Edits to a minibinder against a bacterial PadR family protein

The target is a bacterial transcription regulator PadR N-terminal domain-containing protein, possibly a single domain of it.

Target sequence: MPGGPGLRQGRGGGHRKMFFLQSCLLVLLHREPGYGYSLMSGLQEFGFEAGQMDISILYRVLRDLEAAQLVSSAWDENSLGPKRRVYTITALGEAHLADWMQSLRQRRRQIETLETAYDTVTHSD

Starting binder sequence: MSKIERILEKVEEFLREKEEEVERLRRFLEEYGPKASEERIMQQTFDFGYDVYSLRKDLEDDVEDILEEED

This is the structural model for those sequences.
Amino acid sequence: MPGGPGLRQGRGGGHRKMFFLQSCLLVLLHREPGYGYSLMSGLQEFGFEAGQMDISILYRVLRDLEAAQLVSSAWDENSLGPKRRVYTITALGEAHLADWMQSLRQRRRQIETLETAYDTVTHSD
Amino acid sequence: MSKIERILEKVEEFLREKEEEVERLRRFLEEYGPKASEERIMQQTFDFGYDVYSLRKDLEDDVEDILEEED
Repeated sequence: MPGGPGLRQGRGGGHRKMFFLQSCLLVLLHREPGYGYSLMSGLQEFGFEAGQMDISILYRVLRDLEAAQLVSSAWDENSLGPKRRVYTITALGEAHLADWMQSLRQRRRQIETLETAYDTVTHSD
Repeated sequence: MSKIERILEKVEEFLREKEEEVERLRRFLEEYGPKASEERIMQQTFDFGYDVYSLRKDLEDDVEDILEEED
């Protein structure tokens, strides 16, 4: 169950990292539509340091989510000055996010079981 | 046209489209930059980066398609 069904586009071991990043982005967009730079800033809530994340990874993930129709984007023609791209989660994206959250909750329970086992060995016997 | 000539054509198209994106950003910086907040400038440069990334990916996909064609 770890690793979840997220969108696969990476090579090597990147699939699990991408699944978590994709989930974070969908959560941010589930709260409200957003601009791409605002999404980068919002990821700090989940532990993604702005100076340490390669921005091209974010570009790839956003493009992949849009290609899979989990998000859509449109130009905000009424913005101040030149238009900006606004991302919005779709109904399909909301359904996938719910499934992905169940996978992440199951992973959390597995980790808690491991922690409990470790604590039992080290504290009571 | 040979596969190589077609690939070169795609590279040249990418360069022209990228130049259009540079001009769009230059116009924003010249016309709105002096009045724009730092956040607004960062939003615009993010969009520029995303658009250029997308153009590069389109080129990569086109080259793969050309190379995968049977002779």

All structures and binding effects described here are computed, and none is measured.

Trial 1. With R40W/Y50W in place, the binder is predicted to underperform the incumbent, which is at first the starting design. Binder Arg40 hydrogen-bonds to the backbone of target Pro82, while binder Tyr50 rests against target Tyr59, Leu62, Arg63 and Arg85. The variant cannot be placed reliably on the target. Tryptophan may be too bulky at either of these helix 2 sites.

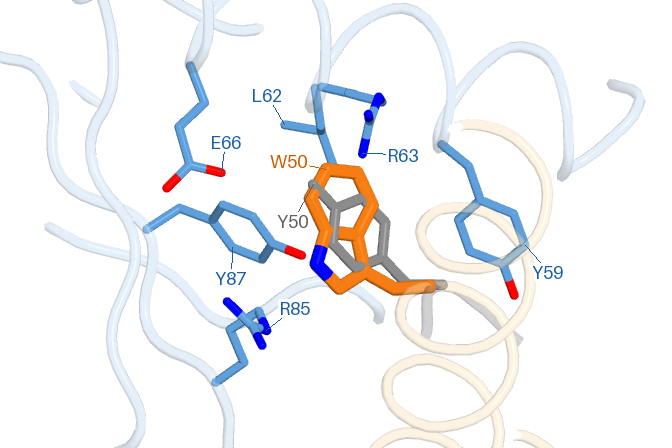
Y50W beside target Tyr59, Leu62, Arg63 and Arg85, with the old side chain gray, the new one orange and target residues blue. In every panel, a dashed line is a polar contact in that particular model; the discussion ignores those that don't recur across predictions.

Trial 2. Given Q43F/Y50W, the variant is expected to fall far short of the incumbent in binding. Phenylalanine cannot make the hydrogen bond from binder Gln43 to target Arg84, and no dependable complex emerges. The recurrence of Y50W casts suspicion on it without isolating its effect.

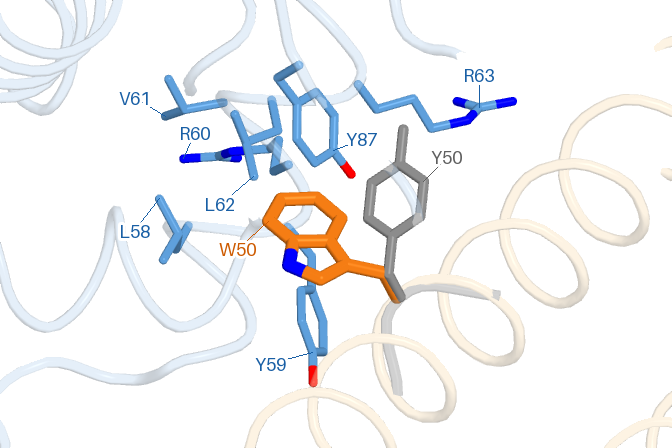
Y50W laid onto the earlier design's pose, near target Tyr59, Leu62, Arg63 and Tyr87.

Trial 3. For Q43D against the incumbent, the computed outcome is about flat for binding. Binder Asp43 replaces the hydrogen bond to target Arg84 with a salt bridge but gives up packing against target Tyr37. Gain and loss may cancel, and the edit is not kept.

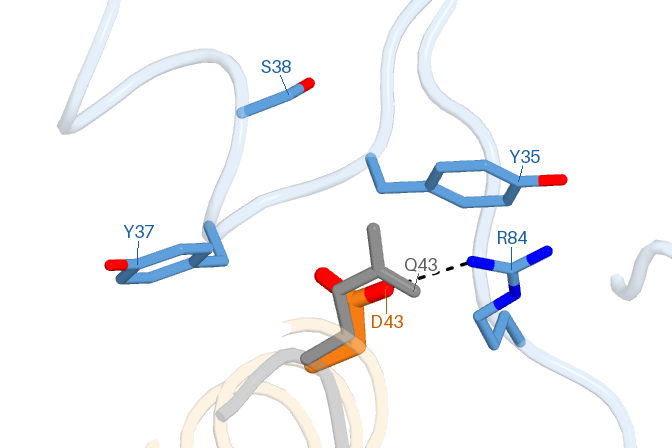
Q43D with target Tyr35, Tyr37, Ser38 and Arg84.

Trial 4. With D47E/Y53E in place, predicted binding drops far below the incumbent's. Binder Asp47 hydrogen-bonds to the backbone of target Arg85, and binder Tyr53 covers target Tyr59, Arg60 and Arg63. The new contacts are uncertain, but a longer acid could misalign the backbone bond, and losing the ring could cost packing.

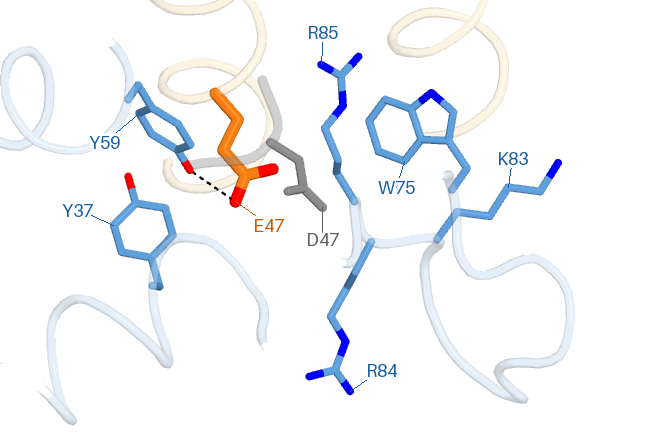
D47E with target Trp75, Lys83, Arg84 and Arg85.

Trial 5. Given E39S/Q43L/Q44K/D51T, the variant is expected to bind far less well than the incumbent. Binder Glu39 and Gln44 only graze the target, whereas binder Gln43 and Asp51 make polar contacts with target Arg84 and Arg85, respectively. Removing two acids and adding a lysine plausibly suits this basic patch poorly, though the modelled complex is too uncertain to confirm it.

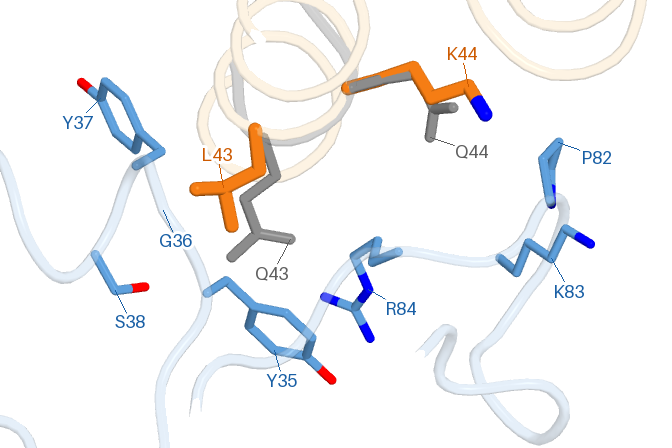
Q43L/Q44K laid onto the earlier design's pose, near target Tyr37, Pro82, Lys83 and Arg84.

Trial 6. For F46L, the computed outcome is strongly negative for binding relative to the incumbent. Binder Phe46 occupies a largely hydrophobic pocket formed by target Gly36, Tyr37, Ile55, Leu58, Tyr59 and Leu62. This edit alone leaves the binder without a convincing placement, suggesting that the smaller, branched leucine cannot fill the space as the flat ring does.

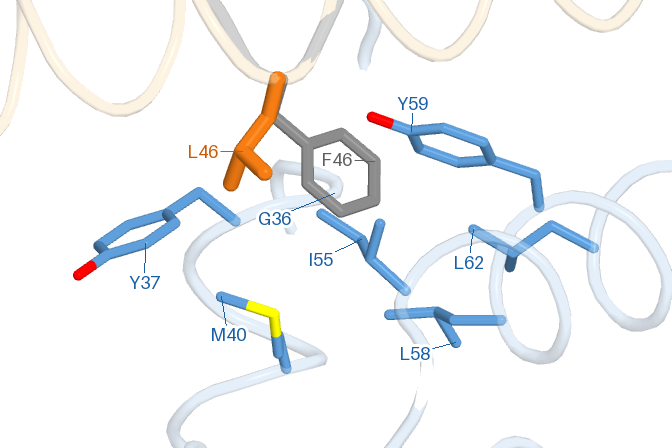
F46L laid onto the earlier design's pose, among target Ile55, Leu58, Tyr59 and Leu62.

Trial 7. With F28I/R40F/F46L/K57S in place, the binder is predicted to trail the incumbent by a wide margin. The original side chains touch the target's Pro82 loop, hydrophobic pocket and Arg63; where their replacements sit is unresolved. F46L could suffice to explain the loss, so little follows about the other edits.

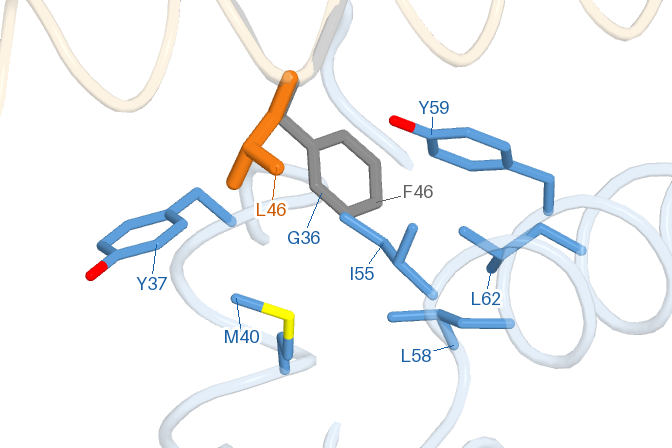
F46L superposed on the earlier design's pose, with target Gly36, Tyr37, Ile55 and Tyr59.

Trial 8. Given Y50F/Y53E, the variant is expected to fall short of the incumbent in binding. Binder position 50 loses only its hydroxyl, while position 53 loses the ring lying along target Tyr59, Arg60 and Arg63. No trustworthy geometry results, but an acid near those arginines seems not to repay what is removed.

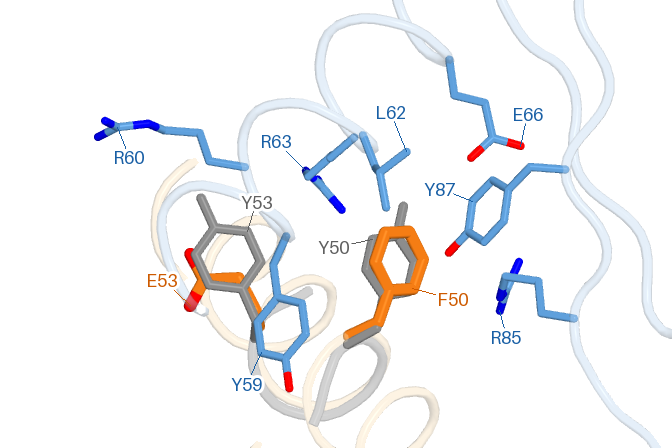
Y50F/Y53E with target Tyr59, Arg60, Arg63 and Glu66.

Trial 9. For F28R/K57R, computed binding is about level with the incumbent's. Binder Arg28, on helix 1, still leans on target Pro82, and binder Arg57 still touches target Arg63, with their like charges close. New contacts from binder Glu31 and Gln44 to the target's Pro82 loop may offset any repulsion. The starting design remains the incumbent.

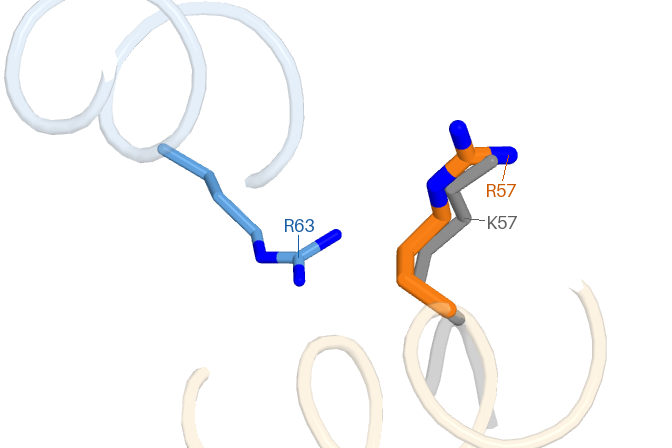
K57R beside target Arg63.

Trial 10. With M42F/S54N in place, the binder is predicted to outbind the incumbent. Binder Phe42 meets target Tyr37 as methionine does, but with a rigid ring. Binder Asn54 hydrogen-bonds to target Arg63, which the shorter serine scarcely reaches. Nearby, binder Phe46 loses contact with target Tyr37, while binder Tyr50 gains a bond to the backbone of target Arg63. Either edit could be responsible, and both are carried forward.

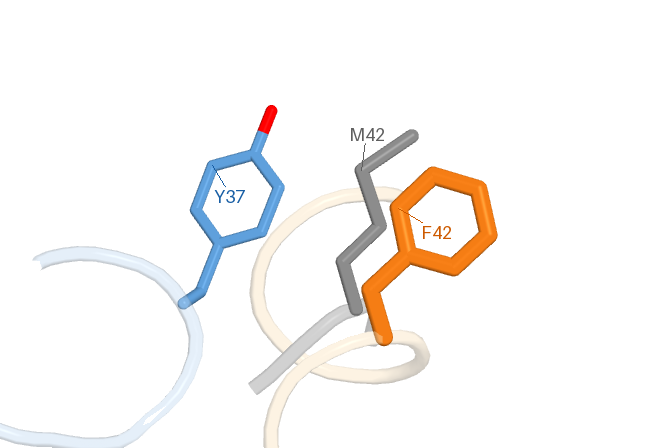
M42F beside target Tyr37.

Trial 11. Given Q43D, the variant is expected to far surpass the new incumbent in binding. Where binder Gln43 only packs against target Tyr35 and Arg84, Asp43 forms a salt bridge with Arg84 and hydrogen-bonds to the target backbone at Gly36 and Tyr37. Binder Glu39 also pairs with target Arg84, and binder Phe42 extends its packing to target Gly36 and Met40. Since this edit is neutral in trial 3, M42F/S54N probably helps seat the short carboxylate against the backbone. Q43D is kept.

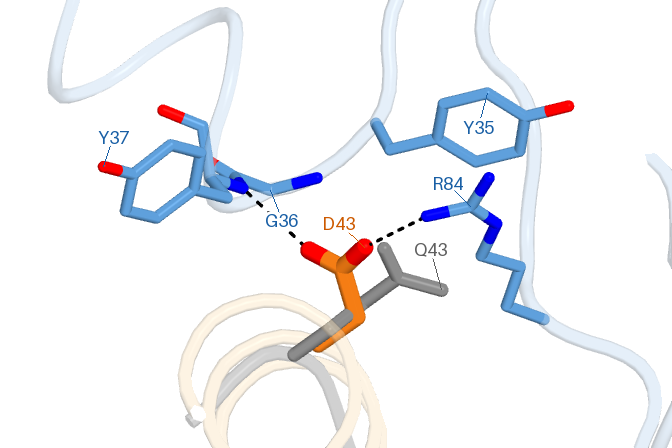
Q43D with target Tyr35, Gly36, Tyr37 and Arg84.

Trial 12. For F42M/F46Y/D47E/D51E against the incumbent, the computed outcome is sharply negative for binding. The binder loses its ring at 42, gains a hydroxyl on its pocket residue and lengthens both aspartates that engage target Arg85. Charge is conserved, so poorer fit is the likelier cause, although no reliable structure shows where.

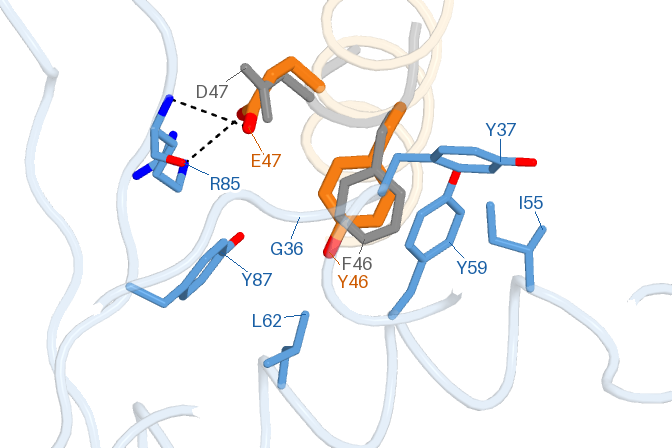
F46Y/D47E with target Ile55, Tyr59, Leu62, Arg85 and Tyr87.

Trial 13. With K57A in place, the binder is predicted to roughly match the incumbent. Binder Ala57 still contacts target Arg63, suggesting that the long, charged lysine adds little here. The edit is not adopted.

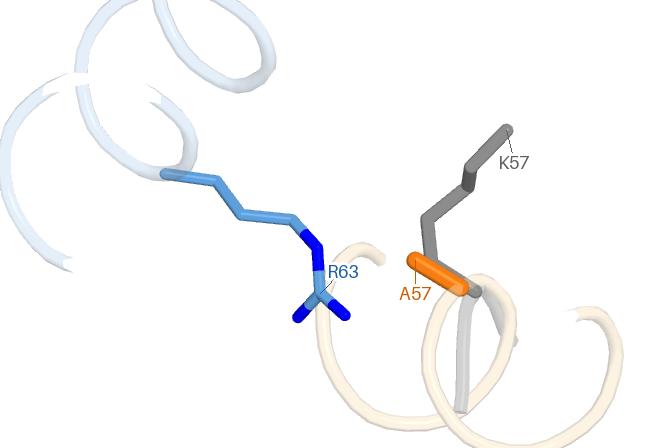
K57A beside target Arg63.

Trial 14. Given Y32W, the variant is expected to bind about as well as the incumbent. On helix 1, binder Trp32 spans target Gly81 and Pro82, where tyrosine covers only Pro82. The wider contact brings no clear benefit, and the incumbent stands.

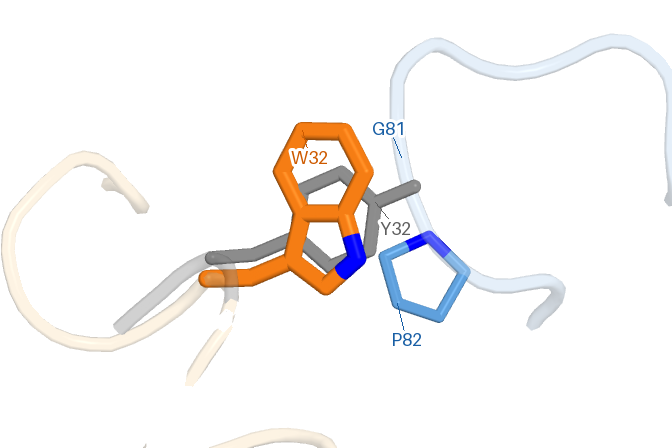
Y32W with target Gly81 and Pro82.

Trial 15. For Y50S/Y53E, computed binding lies far below the incumbent's. Binder Tyr50 now nestles among target Tyr59, Leu62, Arg63, Arg85 and Tyr87 and hydrogen-bonds to target Glu66. Serine is too short to do likewise, and the neighbouring ring of binder Tyr53 goes too. Lost aromatic packing probably explains why the variant finds no settled position.

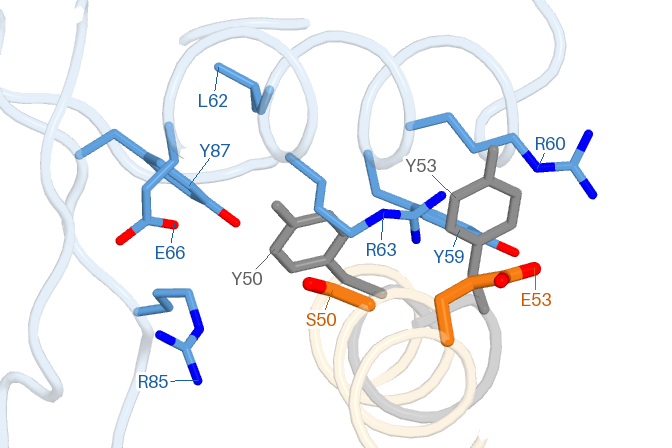
Y50S/Y53E with target Tyr59, Arg60, Arg63, Glu66 and Tyr87.

Trial 16. With F14Y/Y32W/R40D/K57A in place, the binder is predicted to outperform the incumbent. Binder Arg40 bonds to the target backbone at Leu80 and Pro82 but sits near the like charge of target Arg84; Asp40 gives up those bonds, removes the charge conflict and rests on Pro82. Binder Arg24 gains contact with target Trp75, while binder Asp43 loses its bond to target Gly36. Y32W and K57A are each neutral alone, and binder position 14 makes no lasting target contact, so R40D is a plausible but unisolated cause. All four edits are carried forward.

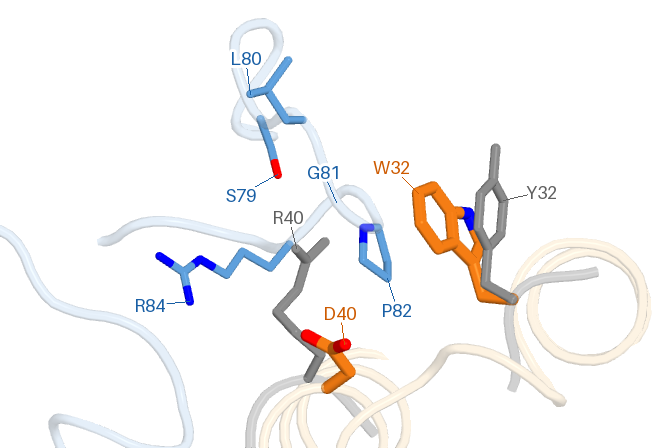
R40D/Y32W with target Leu80, Gly81, Pro82 and Arg84.

Trial 17. Given T45A/F46Y/G49A/Y53L, the variant is expected to fall far short of the incumbent in binding. Binder Tyr46 stays in the pocket and hydrogen-bonds to target Tyr87. Binder Ala49 presses on target Tyr59, while binder Leu53 keeps the tyrosine's partners and Ala45 makes no stable contact. However, binder Tyr50 loses its bonds to the target backbone at Leu62 and Arg63, and binder Ala57 parts from Arg63. Added bulk may shift helix 2, but the contacts do not fully explain so large a loss.

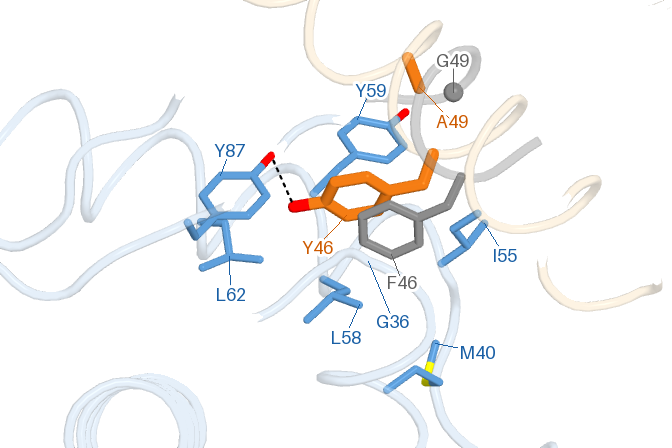
F46Y/G49A with target Ile55, Leu58, Tyr59, Leu62 and Tyr87.

Trial 18. For W32I/D47K/Y50H/A57E against the incumbent, the computed outcome is heavily negative for binding. Lysine brings positive charge to where binder Asp47 meets target Trp75 and Arg85, and histidine lacks the reach of binder Tyr50. Either could matter, but the variant's orientation is uncertain and the four effects cannot be separated.

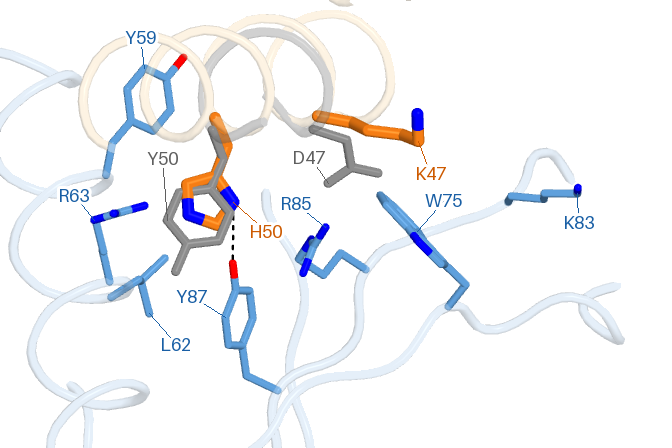
Y50H/D47K with target Tyr59, Arg63, Trp75 and Arg85.

Trial 19. With Y53F in place, the binder is predicted to perform much like the incumbent. Binder Phe53 keeps the packing against target Tyr59, Arg60 and Arg63, so the hydroxyl appears dispensable. The incumbent is retained.

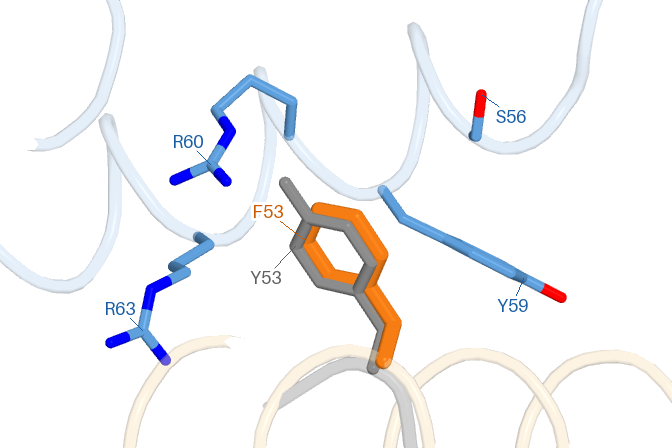
Y53F with target Ser56, Tyr59, Arg60 and Arg63.

The best design overall is that of trial 16. It carries F14Y/Y32W/R40D/M42F/Q43D/S54N/K57A, has a confidently modelled interface and is predicted to bind far better than the starting design.

Final binder sequence: MSKIERILEKVEEYLREKEEEVERLRRFLEEWGPKASEEDIFDQTFDFGYDVYNLRADLEDDVEDILEEED

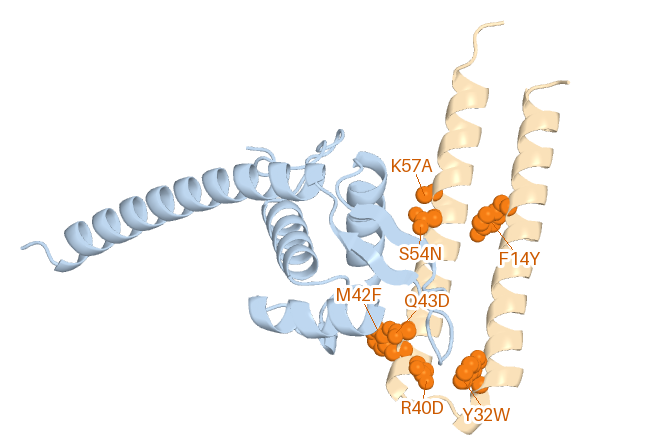
The final complex, with the target pale blue, the binder pale orange and side chains that differ from the start as orange spheres.

The predictions favor a binder whose helix 2 presents aromatic rings bordered by acids. Binder Phe46 fills the hydrophobic pocket, and binder Tyr50 combines packing with hydrogen bonds beside it. Binder position 53 accepts tyrosine or phenylalanine. Binder Phe42 and Asn54, favored as a pair, engage target Tyr37 and Arg63, and with them present, binder Asp43 gives the clearest single gain, reaching both target Arg84 and the target backbone. Binder Asp47 and Asp51 hold target Arg85, while binder Asp58 and Asp61 pair with target Arg63. Binder positions 28, 32 and 57 appear more tolerant.

The predictions disfavor leucine at binder position 46. On the weaker evidence of combined edits, they also disfavor tyrosine there, replacing binder Tyr50, Asp47 or Asp51, placing glutamate at 53, and setting positive charge against target Arg84 and Arg85.